Fitting a nanobody to the regulatory protein ArsR

The surface this nanobody covers on ArsR, a regulatory protein from the Bacillus cereus group, is a patchwork of helices, strands and loops. It mixes acidic and basic side chains with nonpolar ones.

Target sequence: MKNLEKYRGFADKLEDFADKLKIMAHPDRLRILNLLMEGDSKNGKQIYKELNMAQSTLSQHLTKLRMHQLIYGRRKGVEIYYDINDSLVCKVIGILSEDSSKKKAV

Starting nanobody: QVQLVESGGALVQPGGSLRLSCAASGFTVGDSPMRWYRQAPGKEREWVAGITPFVGRKSYEDSVKGRFTISRDDARNTVYLQMNSLKPEDTAVYYCAKYYEDESGWADIYWGQGTQVTVSS

Here is the predicted structure of the unmutated complex.
């Protein structure tokens, strides 16, 4: 009984994990997520300027990331500030950044 | 209920050190991005340092790099800010912060009450 309940619970999570990984599997979305791993939350203008991405393209990526609950959107005046919403995202981006880094640790 | 309680702020001389604590309850600090902010008199609140969940990747505002260190103790559910080589420009109320999603589907921020750091001779 316990093993069946764990298997069913894990199987349900596998679909959610797969959906999140599919949404993350895009270079522009990985760039956005990595940018949001550093520093403060950022509005669309800050992300646009940092990544030099067309605004319509950025808006589509941000909408997809929010719809799949990978980032938060927070209103501050007329701007929306974004931050990472999901610990799986933090884990994945952290691992990918660490493995690919050739810089000496500080 | 989510609560964040900052402590450790004091009056120190330039060049001194302080360690701030942010005791959290109602969530696990190791499972959330955690950040320190500060607000100097007459200025907007600004980000100072952050630590990611799990792997604990740390990031800092340029003016505090090399002087400040963020860390966390998962067993005590507490985030720290070690501040060394303090300057008068570091004078501010320091806040820790956690994001959450409200009922409307929009994110907001839990702020602590803040702890005052004053650097002066």
């Amino acid at each position: 009984m316990k093993n069946l309940e764990k298997y069913r619970g894990f199987a349900d999570k596998l679909e959610d994990f797969a959906d999140k990984l599919k949404i993350m599997a895009h270079p522009d979305r990985l760039r956005i997520l990595n940018l949001l791993m550093e520093g403060d939350s950022k509005n669309g203008k800050q992300i646009y300027k940092e990544l030099n991405m067309a605004q319509s393209t950025l808006s589509q990526h941000l909408t997809k990331l929010r719809m799949h609950q990978l980032i938060y959107g927070r209103r501050k005046g007329v701007e929306i500030y974004y931050d990472i919403n999901d610990s799986l995202v933090c884990k994945v981006i952290g691992i990918l950044s660490e493995d690919s880094s050739k810089k000496k640790a500080v | 209920q989510v609560q964040l309680v900052e402590s450790g702020g004091a009056l120190v001389q330039p060049g001194g050190s302080l360690r701030l604590s942010c005791a959290a309850s109602g969530f696990t600090v190791g499972d959330s991005p955690m950040r320190w902010y500060r607000q100097a008199p007459g200025k907007e609140r600004e980000w100072v340092a952050g630590i990611t969940p799990f792997v604990g990747r740390k990031s800092y505002e340029d003016s505090v790099k090399g002087r400040f260190t963020i860390s966390r103790d998962d067993a005590r559910n507490t985030v720290y800010l070690q501040m060394n080589s303090l300057k008068p420009e570091d004078t501010a109320v320091y806040y820790c912060a956690k994001y959450y999603e409200d009922e409307s589907g929009w994110a907001d921020i839990y702020w602590g009450q803040g702890t005052q750091v004053t650097v002066s001779s």

All structures and effects on binding here are computed, not measured, and reflect how a structure prediction model judges the interface. Numbering runs sequentially along each chain rather than by an antibody scheme. Edits are always to the nanobody, whose binding loops are CDR1, CDR2 and CDR3. Each round is compared with the running best, initially the starting design, and its edits carry forward only if predicted binding improves.

Round 1. With Y99V and A107S, both in CDR3, predicted binding is reduced. Neither this variant nor the start can be placed reliably on the target, so contacts cannot explain the difference.

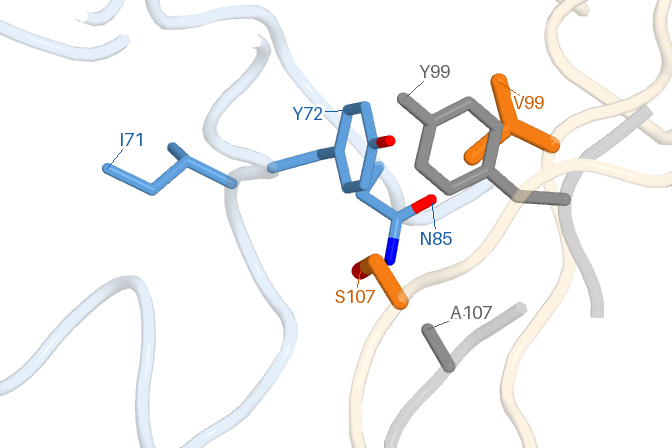
Y99V and A107S near target I71, Y72 and N85, with the old binder laid onto the new pose, old side chains gray, new ones orange and target residues blue. Each close-up shows one of several predicted models, with close polar atoms joined by dashes; the discussion ignores those that don't recur across predictions.

Round 2. A107S alone reduces predicted binding. Serine adds just a hydroxyl group to alanine, but the pose is still uncertain and the cause stays unknown.

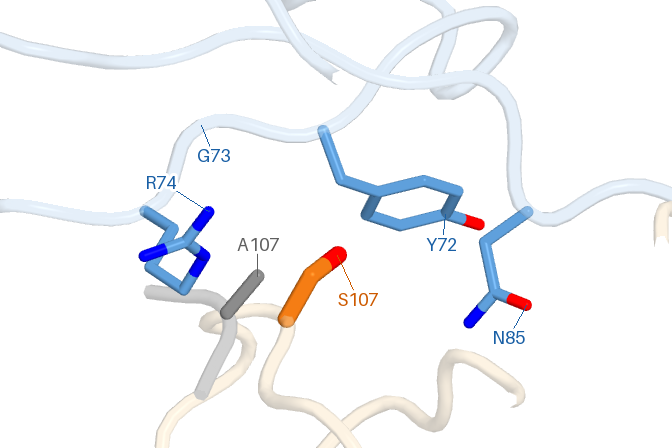
A107S beside target Y72, G73, R74 and N85.

Round 3. T52H in CDR2 and Y99L in CDR3 improve predicted binding, and both enter the running best. A credible pose now appears. Binder H52 rests on target M37 and hydrogen-bonds to its backbone, while binder L99 lies against target D83 and N85. Histidine's longer reach or leucine's smaller bulk may help, but the round cannot separate them.

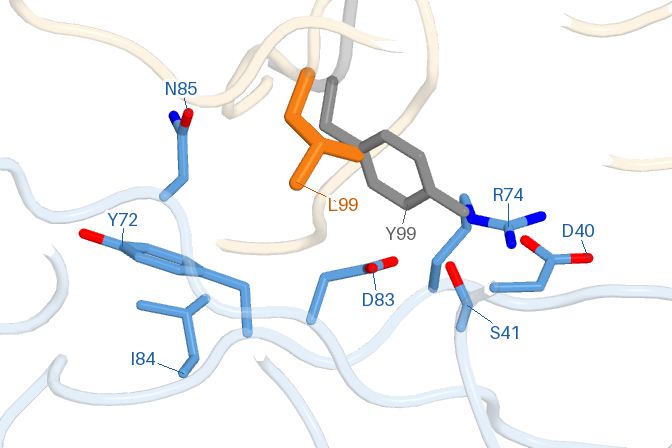
Y99L among target Y72, R74, D83 and N85.

Round 4. After L99E and A107S, predicted binding is greatly reduced. Previously binder L99 touched target D83 and N85, and binder A107 shared a backbone hydrogen bond with target G73. Now no dependable pose remains. Repulsion between the new glutamate and target D83 is plausible, though two residues change at once.

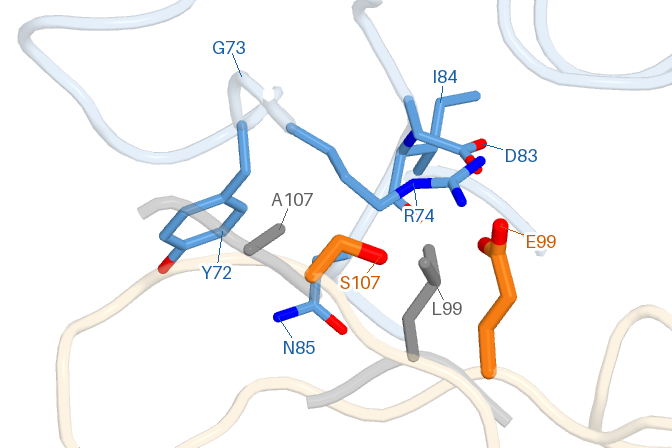
L99E and A107S with target G73, D83 and N85.

Round 5. A107D sharply reduces predicted binding. The pose becomes uncertain, and with it the backbone pairing to target G73. A charged side chain is probably costly where two backbones must approach closely and push water aside.

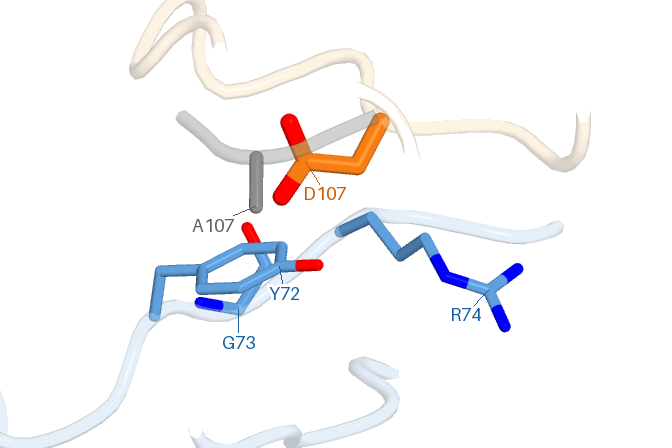
A107D beside target Y72, G73 and R74.

Round 6. A107S, on the current running best, leaves predicted binding essentially unchanged, so alanine stays. Serine keeps the backbone pairing with target G73, adds a hydrogen bond to that backbone and touches target Y72. Contacts also appear with target M37, R66 and Q69, without evident benefit. Because serine is tolerated here, L99E becomes the likely cause of the loss in round 4.

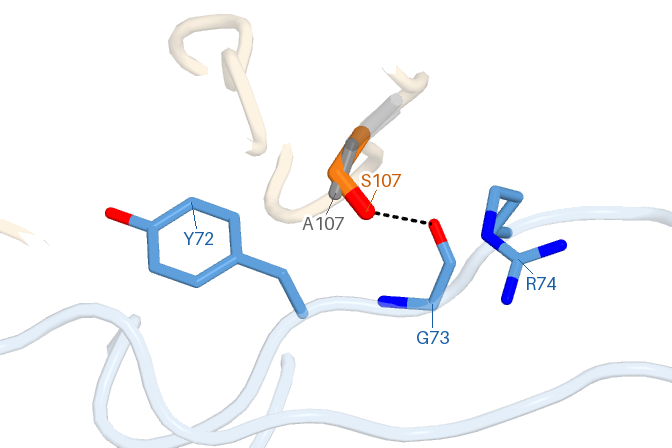
A107S with target Y72, G73 and R74.

Round 7. Pairing R57Q in CDR2 with E101V in CDR3 improves predicted binding, and both edits are kept. The arginine had a salt bridge to target E38 and hydrogen bonds to target N34 and S97, whereas glutamine simply rests on target G94. Valine keeps the contact with target Y72 and adds target N85, while binder Y37 stops packing against target D40. A nonpolar neighbour may suit the target's tyrosine ring, but neither edit can be credited alone.

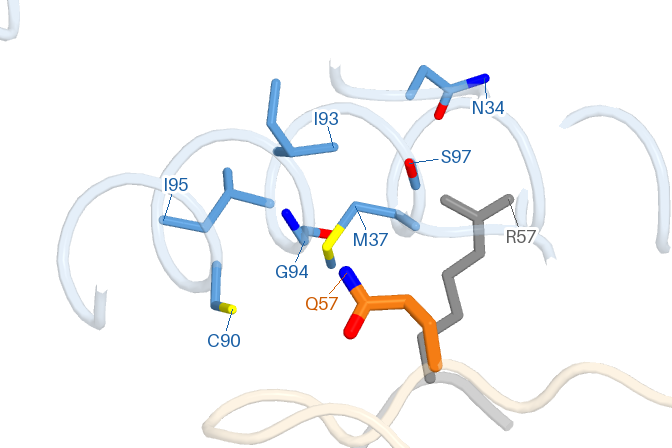
R57Q among target N34, M37, G94 and S97.

Round 8. L99Y reduces predicted binding. Leucine sat against target D83, but tyrosine lies on target Y72 and R74, and binder W106 loses its contact with that arginine. The larger ring may disturb the fit of CDR3 in this particular design, despite new hydrogen bonds from the loop's backbone to target R66 and Q69.

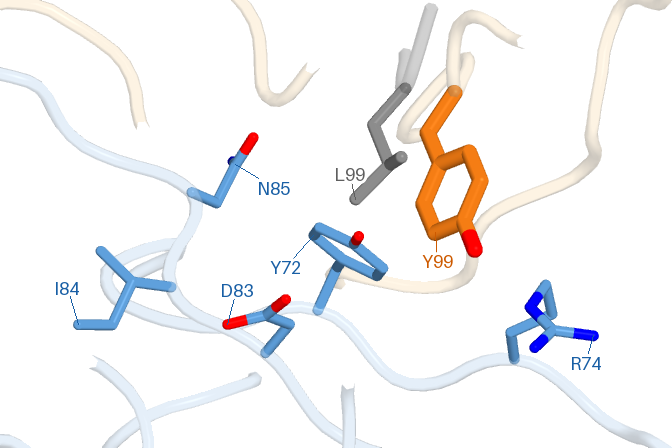
L99Y with target Y72, R74 and D83.

Round 9. With Q57Y and L99Y together, predicted binding is reduced. Binder position 57 moves from target G94 to M37, and position 99 leaves target D83 for Y72 and R74, hydrogen-bonding to the latter. The whole nanobody shifts, gaining contacts with target Y72 and C90 but losing hydrogen bonds to target D40 and the M37 backbone. The exchange appears unfavorable.

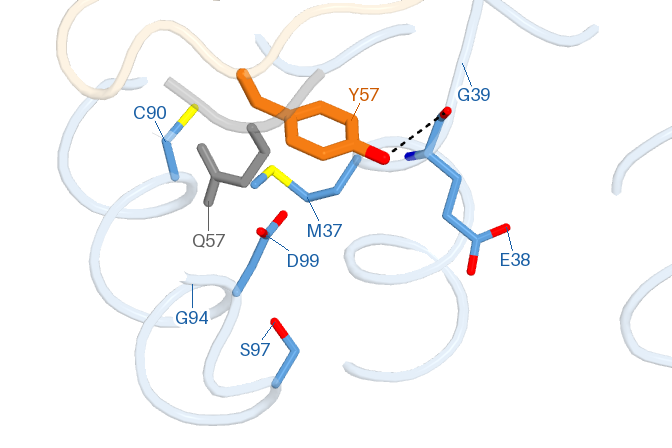
Q57Y near target M37, E38 and G94.

Round 10. P33L in CDR1 and I109F in CDR3 greatly improve predicted binding and join the running best. Proline touched target N85, whereas leucine packs against target D83 and uses its backbone to hydrogen-bond to N85. Phenylalanine, like isoleucine before it, lies on target R74. Binder R35 now engages target G39 and D40, and binder H52 reaches target C90, although binder V101 loses target N85. Replacing proline frees a backbone NH, and aromatic rings pair well with arginine, so either edit could contribute.

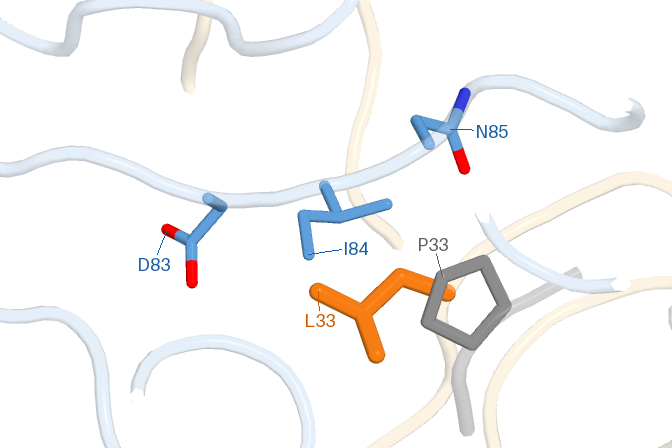
P33L beside target D83, I84 and N85.

Round 11. With F54A in CDR2, predicted binding is improved, and the edit carries forward. Alanine touches target S87 and K91 just as phenylalanine did. The contacts do not explain the gain, though this helical surface may accommodate a small side chain more easily.

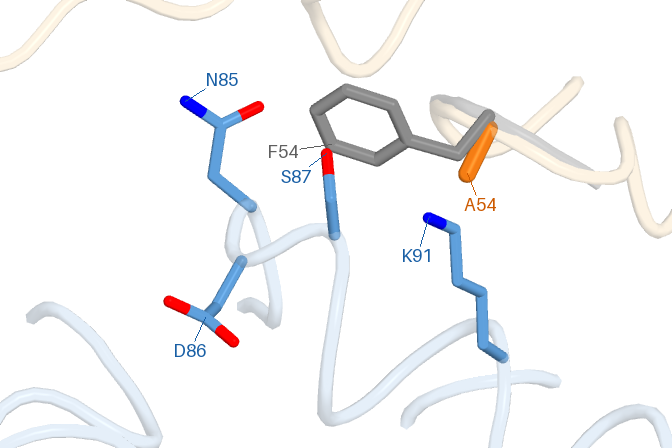
F54A near target S87 and K91.

Round 12. L99Y now leaves predicted binding about unchanged, and leucine stays. Unlike in round 8, tyrosine holds on to target D83, along with N85, while also touching target Y72 and hydrogen-bonding to its backbone. The cost of a ring here seems to depend on the surrounding design.

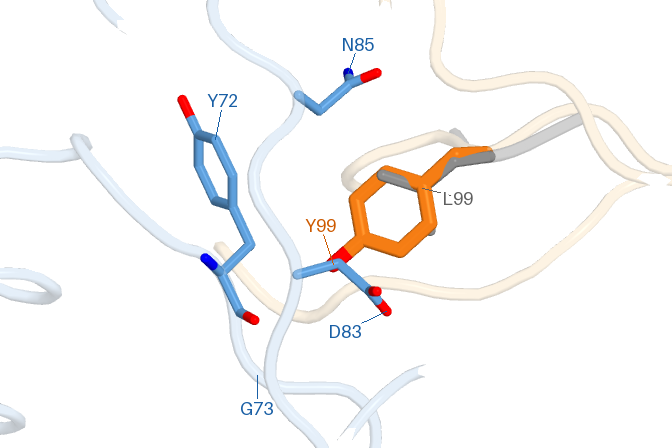
L99Y among target Y72, G73, D83 and N85.

Round 13. R35H in CDR1, combined with L99N, greatly reduces predicted binding. Arginine formed salt bridges with target D40 and D83 and hydrogen bonds to target S41 and the G39 backbone. Histidine only grazes target Y72, and asparagine also turns to Y72, leaving target D83 and N85. Losing a long, positive side chain at this acidic patch is a likely cause, though it is not isolated.

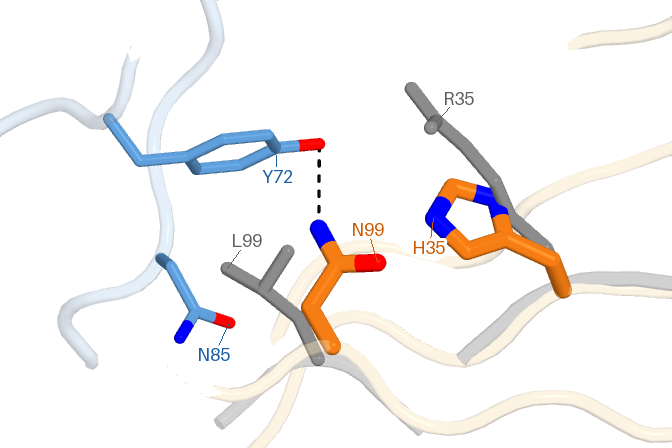
R35H and L99N near target Y72 and N85, with the old binder laid onto the new pose.

Round 14. When CDR2 receives H52L and P53N, predicted binding is strongly reduced. Histidine lay against target M37, I84 and C90, and proline against target N85 and C90. Neither replacement keeps a consistent contact, and binder A54 and Q57 lose theirs too. The loop may depend on histidine's fit, proline's rigidity or both.

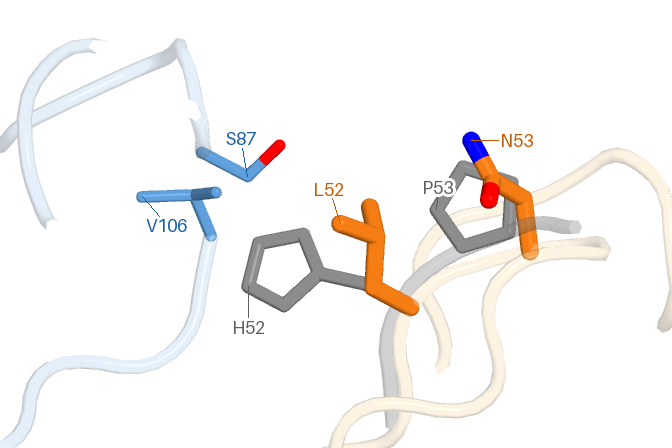
H52L and P53N with target S87 and V106, with the old binder laid onto the new pose.

Round 15. R35S with F109N reduces predicted binding severely, and the nanobody can no longer be placed with confidence. Serine lacks the reach and charge to bridge target D40 and D83, while asparagine offers target R74 no aromatic face. Either loss could account for the result.

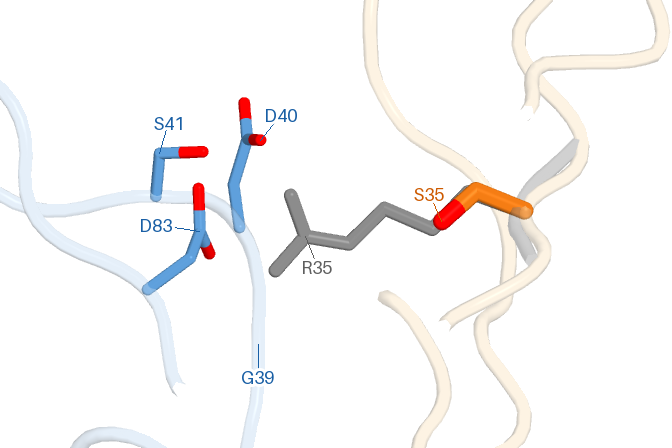
R35S near target G39, D40, S41 and D83, with the variant laid onto the earlier design's pose.

Round 16. V55Y in CDR2 and L99Q leave predicted binding much reduced. Binder position 55 trades target K91 for G94. Glutamine still touches target N85, but hydrogen-bonds to target D83 where leucine packed against it. Bulk beside the helix may be unwelcome, or the new bond may not repay the cost of stripping water from glutamine.

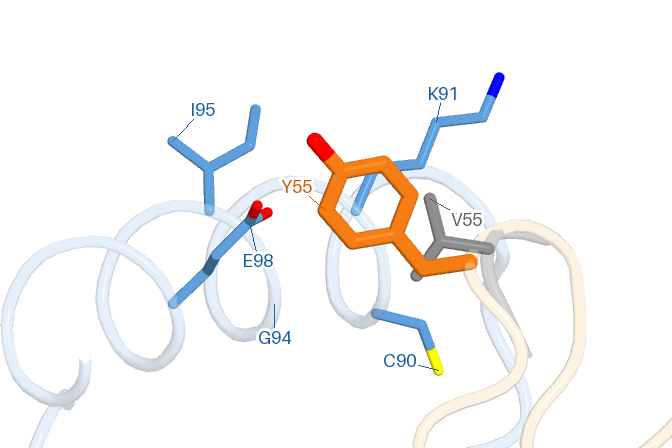
V55Y beside target C90, K91 and G94.

Round 17. With L99F, predicted binding is effectively unchanged, so leucine remains. Phenylalanine keeps target D83 and N85 and adds target Y72, while binder A107 gains target R74. As in round 12, a ring fits without a clear advantage.

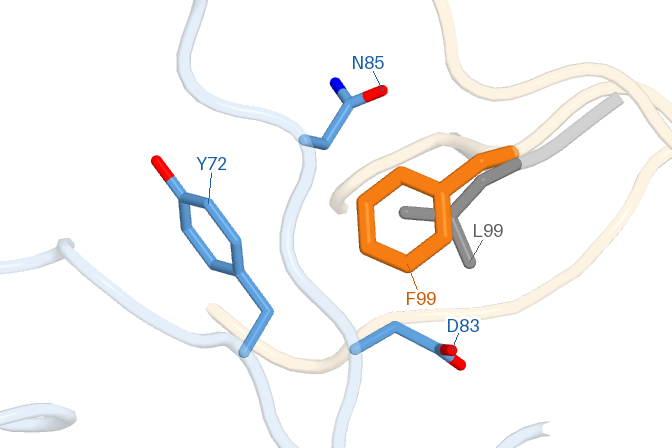
L99F among target Y72, D83 and N85.

Round 18. L99M and D108I, both in CDR3, reduce predicted binding. Methionine retains leucine's partners and adds target Y72, and binder position 108 only brushes target R74 before and after. These contacts neither explain the decline nor show which edit causes it.

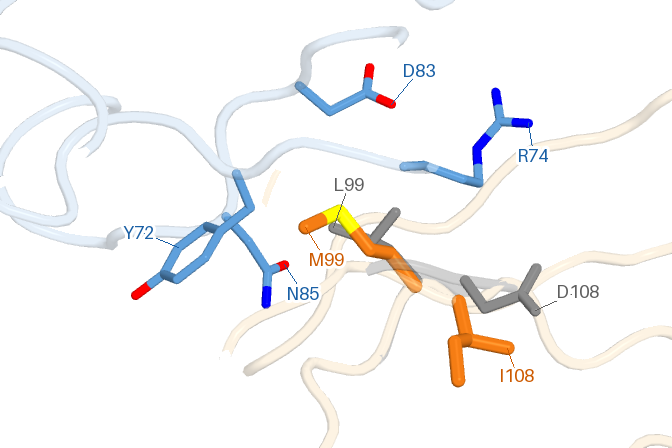
L99M and D108I with target Y72, R74, D83 and N85.

The best design of the series is the one from round 11, carrying P33L, T52H, F54A, R57Q, Y99L, E101V and I109F. Its predicted binding is greatly improved over the start, and its interface is modelled with confidence.

Final nanobody: QVQLVESGGALVQPGGSLRLSCAASGFTVGDSLMRWYRQAPGKEREWVAGIHPAVGQKSYEDSVKGRFTISRDDARNTVYLQMNSLKPEDTAVYYCAKLYVDESGWADFYWGQGTQVTVSS

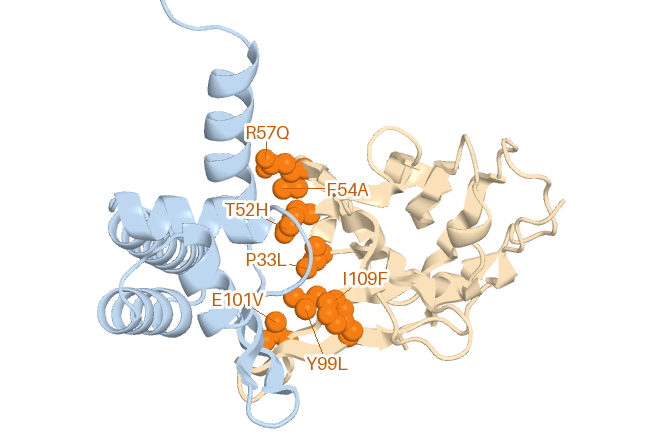
The final complex, with the target pale blue, the binder pale orange and side chains that differ from the start as orange spheres.

At the target's acidic patch, D40 and D83, the predictions favor a long, positive side chain, supplied by binder R35. Binder L33 packs alongside on D83, and framework residues Y37 and W47 cover target D40. Toward the helices, they favor a CDR2 with histidine at 52, proline at 53 and a small residue at 54, accompanied by V55 and a neutral Q57.

Along the target's strands, the favored CDR3 has an uncharged V101 on target Y72, a small A107 whose backbone pairs with target G73, and an aromatic F109 on target R74. Binder W106, never edited, spans target R66, G73, R75 and I80. Binder position 99 suits leucine, with phenylalanine or tyrosine about equal in the final setting. Many of these preferences rest on paired edits and are less certain individually.

The predictions argue against acidic residues at binder positions 107 and, probably, 99. On paired evidence, they also discourage amides at 99, a bulky ring at 55, and replacing R35, H52, P53 or F109. Added contacts alone are no assurance of better predicted binding to this surface.